# An antibody Fv against a DsrE family protein

The binder, an antibody Fv, covered a patch of helices and adjoining loops on a DsrE family protein, where aliphatic and aromatic side chains lay among charged ones. Every structure and outcome here was computed rather than measured, with a predicted interface score deciding each comparison.

Target: MKQLIILVTTLNMENLVAITDIFDGARAASDDYHVEIILTGESGIIATLQAAENGLDVKLMYSIYESMRTAKSSGVKINICERSIEWCNLNNNKLIPEIDSIVSSQYIMERSTPDTYVVYL

Starting design: VH: EVQLVQSGAEVKKPGSSVKVSCKASGGTFSDHGYSWVRQAPGQGLEWMGVINRYYDFINYAQKFQGRVTITADESTSTAYMELSSLRSEDTAVYYCARRRPYSYYLDALLYWGQGTLVTVSS VL: NFMLTQPHSVSESPGKTVTISCTRSSGNIGRNYVQWYQQRPGSAPTTVIYDDNKRRSGVPDRFSGSIDSSSNSASLTISGLKTEDEADYYCQSADSSLLIAVFGGGTKLTVL

Co-folded model of the target and the binder:
Amino acid sequence: MKQLIILVTTLNMENLVAITDIFDGARAASDDYHVEIILTGESGIIATLQAAENGLDVKLMYSIYESMRTAKSSGVKINICERSIEWCNLNNNKLIPEIDSIVSSQYIMERSTPDTYVVYL
Amino acid sequence: EVQLVQSGAEVKKPGSSVKVSCKASGGTFSDHGYSWVRQAPGQGLEWMGVINRYYDFINYAQKFQGRVTITADESTSTAYMELSSLRSEDTAVYYCARRRPYSYYLDALLYWGQGTLVTVSS
Amino acid sequence: NFMLTQPHSVSESPGKTVTISCTRSSGNIGRNYVQWYQQRPGSAPTTVIYDDNKRRSGVPDRFSGSIDSSSNSASLTISGLKTEDEADYYCQSADSSLLIAVFGGGTKLTVL
């Protein structure tokens, strides 16, 4: 089965459907691919409870976390780039359980083989 | 089926402490949050605090900060609430309640324990 | 910090419709879920409405919940009132910035 890496750089926090579509689409793709989502750049903000505690819409965050769990139940991996942690200033924050691991830029480069599809969102 | 079974009624003296247990059955204990709510005789419901096992946090109502300790024992699927420095106004029925699984926020308390009467008298 | 204000009591005749209000003092009520609990004398509370407008399993469809953003309030509506609906009703919401829950003061429903 081929590999699919979905690199997520930013999230439109004003558009819930756009965010949940990323995870729902990854779930659907898992029928045909080994799917990995990597949160990069500003998208890392969802990876800790700190974002939710800072007055973000609770219903929005609740829906995002649920869509992440649904994707993971189908075998999707959800990782965060260490540079995203630095960018979002999350070094002192506990990651939510929905995040599988922290990965390096070297990991991403090593996974970008000719047999791997890479999608930027 | 989901059940929350609480420890029995207690009579306490002012200045002492009480620890109420809440044994959960049904589902996976660590997927949930457990809230404590009390009700003094003839009064409304008062939220005391929560332990969220899935997101791994504990929060207390400001009124009880410093006097309440909420804990959990994963191996027995039991949540605990301990209230110290008891006063007569702490006489109330104490309820535990369980939130739906994976809930981040303090949302619906879907299942309630039967309540534990704590009477504080001299 | 916010408060949820409910009327102290409401009454209505069997077969009629009653609405119990729950007004949030600060912050937008629409940003947090509102729950409704029913408590009969001597009993633990039970959940009748959760997530603003969803009925708990086993709750009759004559119970409904709604949000009114313009008045910053939630409402529990009970149609076709029955004497068995006589109970205390509490709304509840939360403050996401502090992760705390707040109950309304409660409303005693009398069915005359």

Numbering runs sequentially along each chain, without an antibody scheme. Binder residues are marked heavy or light, and all others belong to the target. Each variant was made from the template, the best design up to that point, and compared with it.

## Heavy CDR3 and the helical face

Heavy Arg100, which only grazed the target's Tyr62, was changed to Pro. The variant scored level with the template and was set aside. Proline made no lasting contact, suggesting that the arginine had contributed little here.

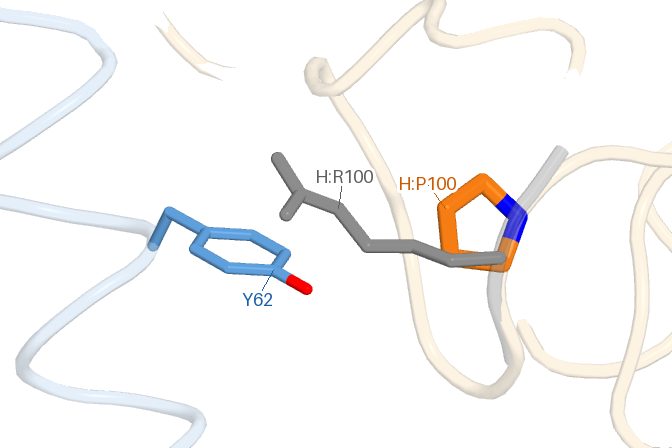
Heavy Arg100 to Pro beside Tyr62, with the old side chain in gray, the new one in orange and the target's residue in blue. These views use one predicted model apiece and draw its polar contacts as dashes; the description keeps to bonds found in a majority of the models.

Heavy Tyr105 to Met replaced a ring that rested on Val58. This substitution was predicted to improve binding and entered the template. Methionine kept Val58 and also reached Tyr62, perhaps because a flexible, nonpolar chain fitted these neighbors on the helix better than a rigid ring.

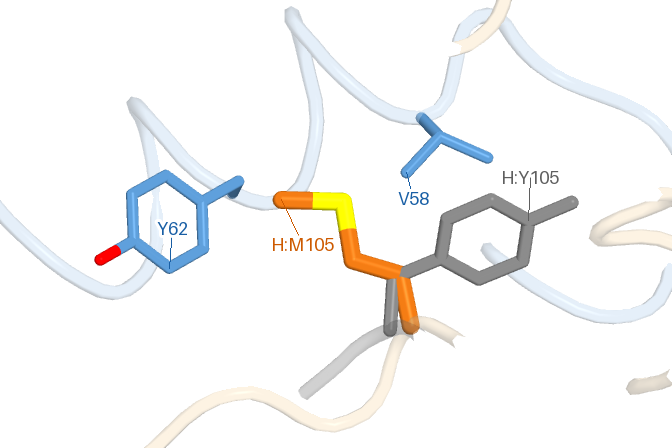
Heavy Tyr105 to Met, with target Val58 and Tyr62.

## Heavy CDR2 and light CDR1 on the flanks

Heavy Tyr55 to Ile altered a CDR2 residue that lay against Leu49, Ile96, Pro97 and Glu98 and hydrogen-bonded to Arg69 and Glu98. The predicted effect was negative, so tyrosine stayed. Isoleucine retained Leu49 and Pro97 and gained a backbone hydrogen bond with Lys94, but the binder shifted, and heavy Asp56 lost its salt bridge to that lysine. New heavy CDR3 contacts apparently could not replace a side chain offering both a broad surface and a hydroxyl.

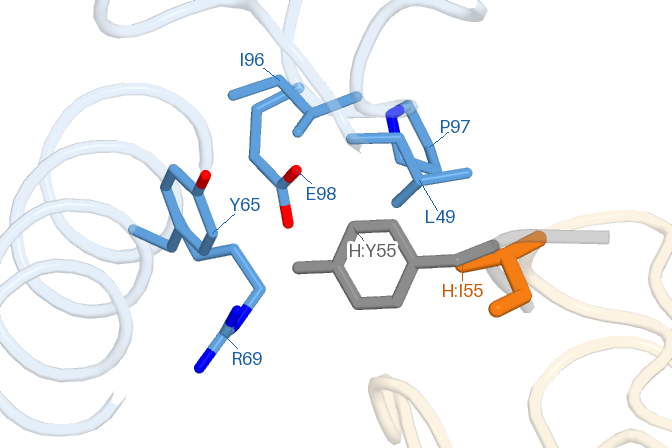
Heavy Tyr55 to Ile among target Leu49, Tyr65, Arg69, Ile96, Pro97 and Glu98.

In CDR1, light Arg31 hydrogen-bonded to the backbone of Gly55 and, through its own backbone, to that of Val58. Changing it to Gln had a neutral predicted effect, and the template stood. Glutamine merely brushed Asp57, Val58 and Lys59, so those bonds seemed dispensable.

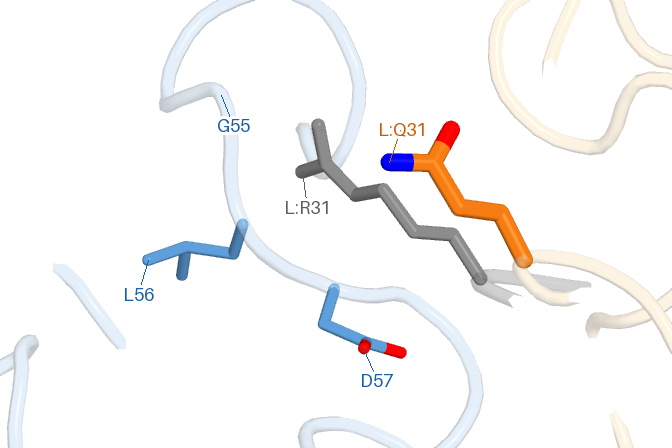
Light Arg31 to Gln near target Gly55, Leu56 and Asp57.

Heavy Asp56 to Tyr came together with heavy Pro101 to Leu. The aspartate had leaned on Lys94 and formed a salt bridge with it, while the proline had no stable contact. The pair scored far below the template and was dropped. Tyrosine still touched Lys94 but could not pair with its charge, and leucine found no partner. The lost salt bridge, a loosened CDR3 or both could have been responsible.

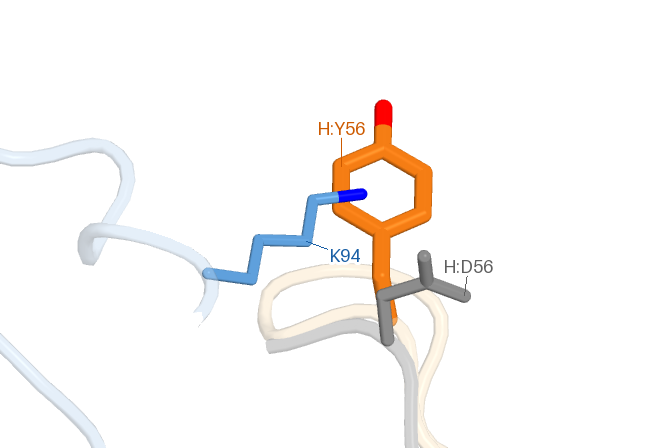
Heavy Asp56 to Tyr beside target Lys94.

## Heavy CDR3 and the loops around it

Another variant combined heavy Phe57 to Tyr with heavy Tyr102 to Gln, replacing rings that sat against Leu49 and Arg69, respectively. It was far inferior by the score and was not kept. Both new residues held those partners, and glutamine added a backbone hydrogen bond with Arg69, but heavy Tyr104 lost Met61. Aromatic rings interact favorably with arginine's flat, charged end, so losing one may have mattered, although the two substitutions were not separated.

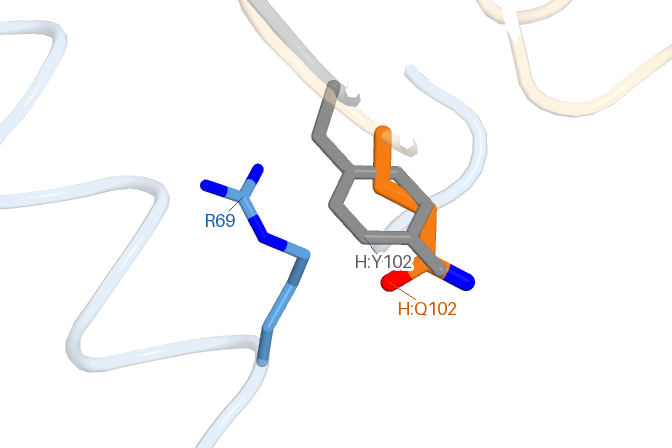
Heavy Tyr102 to Gln beside target Arg69.

Heavy Arg99 to Glu, at a position without persistent target contact, was paired with light Arg31 to Gln, which again replaced the residue bonded to the Gly55 and Val58 backbones. This variant scored above the template, and both substitutions were carried forward. Glutamate made no firm contact and glutamine only skimmed Leu56 through Lys59, yet Tyr62 gained a hydrogen bond with heavy Ser103 and backbone hydrogen bonds with heavy Tyr104 and heavy Met105. Since the light substitution alone had been neutral, the charge reversal may have resettled heavy CDR3, but it was never tested by itself.

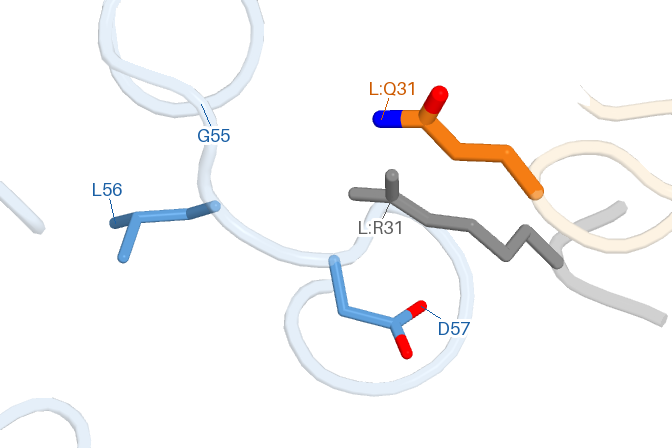
Light Arg31 to Gln, with target Gly55, Leu56 and Asp57.

Heavy Met105, by now touching Ala52, Val58 and Tyr62 and making a backbone hydrogen bond with the last, was changed back to Tyr. The reversal was expected to hurt, and methionine remained. Tyrosine kept Ala52 and Val58 and hydrogen-bonded to the backbones of Leu49 and Glu53, but it left Tyr62, and the bond from heavy Ser103 disappeared too. As in the earlier comparison at this position, engaging Tyr62 seemed to count, even at the expense of hydrogen bonds elsewhere.

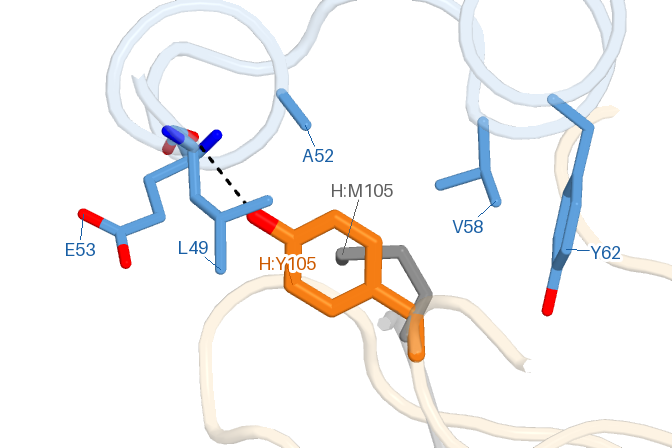
Heavy Met105 to Tyr amid target Leu49, Ala52, Glu53, Val58 and Tyr62.

Heavy Tyr102 to Asp exchanged the ring lying on Arg69 for a negative charge. It was predicted to impair binding severely and was discarded. Aspartate scarcely reached Arg69 and formed no salt bridge. Heavy Met105 gained Tyr65, but heavy Tyr104 lost Leu49 and Met61, and heavy Ser103 lost its bond to Tyr62. Together with the glutamine variant, this suggested that the ring both covered the arginine and supported the neighboring loop residues.

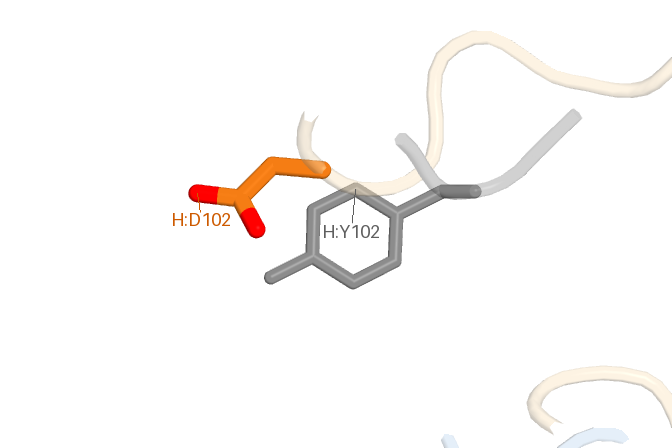
Heavy Tyr102 to Asp, with the old binder laid onto the new pose.

Light Ile29, which had no regular partner on the target, was changed to Asn. The score was essentially unchanged, and isoleucine was retained. Asparagine made a backbone hydrogen bond with Lys59, while light Gln31 gained contact with Asp57 and a backbone bond with Val58. Extra bonds along this edge appeared to be worth little.

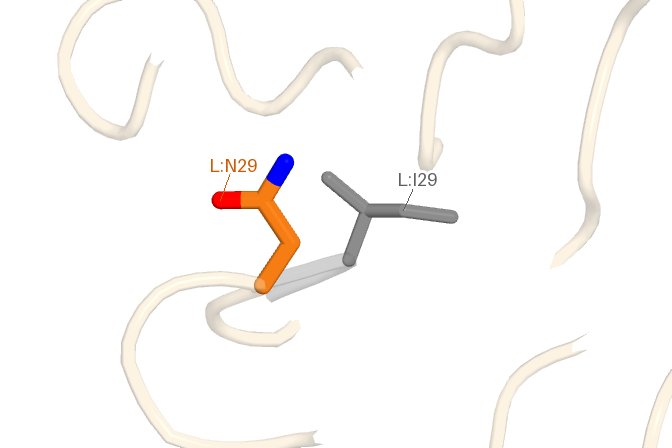
Light Ile29 to Asn in close-up.

Heavy Leu106 to Pro replaced a side chain in only faint contact with Tyr62. The variant was superior by the score and became the template. Proline itself held no contact, but heavy Tyr104 gained a hydrogen bond to the Val58 backbone. Proline restricts backbone rotation and may have steadied the loop in a shape suited to the helix.

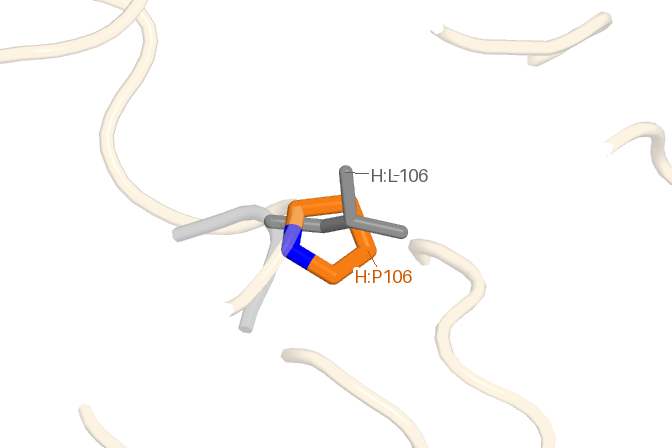
Heavy Leu106 to Pro in close-up.

## The CDR1 loops

Heavy His32, which did not consistently reach the target, was changed to Tyr. This was expected neither to help nor to hurt and was not adopted. The larger ring found no contact either, which probably explained the indifference.

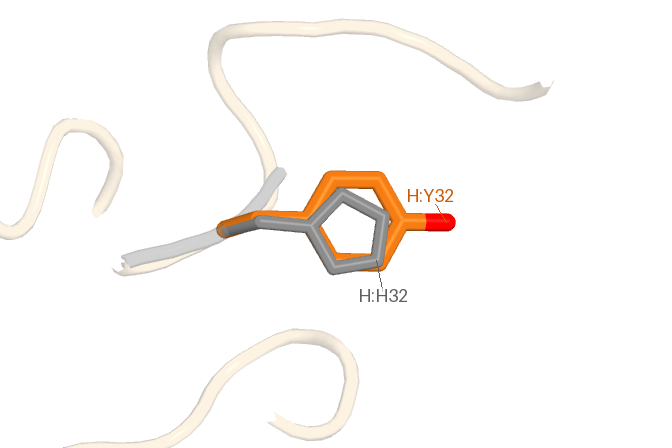
Heavy His32 to Tyr in close-up.

Light Asn32 to Arg lengthened a residue that brushed Val58 and Lys59. It scored below the template and was left out. Arginine settled against Val58, but heavy Met105 lost its backbone hydrogen bond with Tyr62. The added bulk may have disturbed heavy CDR3, or a positive charge may have been unwelcome near Lys59.

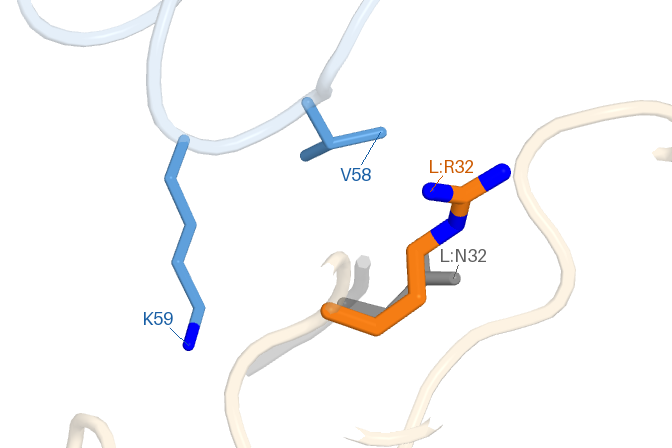
Light Asn32 to Arg beside target Val58 and Lys59.

Light Gly30 to Ala added a methyl group to a residue that made a backbone hydrogen bond with Lys59. The predicted effect was negligible, and glycine stayed. The bond survived, suggesting that there was room for the methyl but nothing for it to gain.

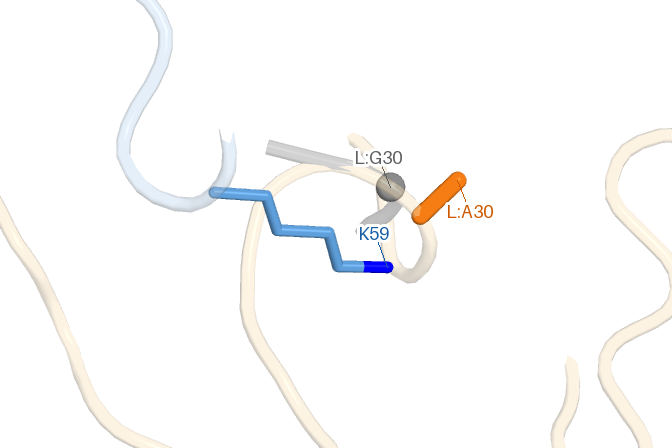
Light Gly30 to Ala beside target Lys59.

## The whole interface

The best design carried heavy Arg99 to Glu, heavy Tyr105 to Met, heavy Leu106 to Pro and light Arg31 to Gln. It scored far above the starting design, and its interface was predicted with confidence.

Final design: VH: EVQLVQSGAEVKKPGSSVKVSCKASGGTFSDHGYSWVRQAPGQGLEWMGVINRYYDFINYAQKFQGRVTITADESTSTAYMELSSLRSEDTAVYYCARERPYSYMPDALLYWGQGTLVTVSS VL: NFMLTQPHSVSESPGKTVTISCTRSSGNIGQNYVQWYQQRPGSAPTTVIYDDNKRRSGVPDRFSGSIDSSSNSASLTISGLKTEDEADYYCQSADSSLLIAVFGGGTKLTVL

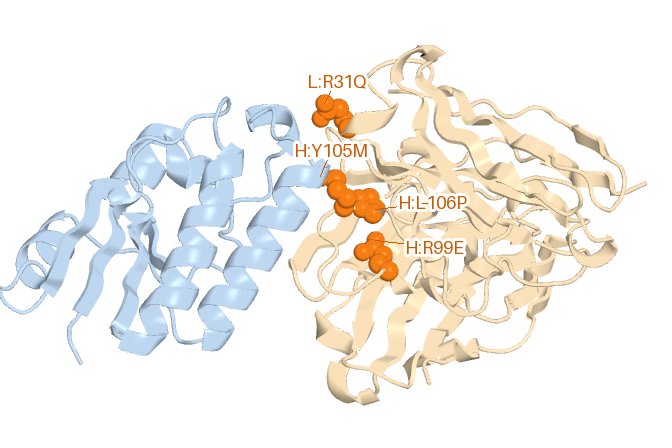
The final complex, with the target in pale blue, the binder in pale orange and the side chains that differ from the start as orange spheres.

The predictions favored a heavy CDR3 fitted closely around the target's Tyr62. Heavy Tyr104 spread across Leu49, Val58, Met61, Tyr62 and Tyr65, while heavy Ser103 and heavy Asp107 supplied hydrogen bonds, although none of these three was varied. Around them, the preference was for an aromatic ring at heavy 102, flexible methionine at heavy 105 and proline at heavy 106.

On the flanks, the predictions favored tyrosine at heavy 55 for its packing and hydrogen bonds. The best design also kept an acid opposite each contacted lysine: heavy Asp56, replaced only in a pair, at Lys94, and the untested light Asp52 at Lys59. The changes to avoid were trading the rings at heavy 55 or 102 for smaller side chains, placing arginine at light 32, and gaining contacts elsewhere at the cost of those with Tyr62.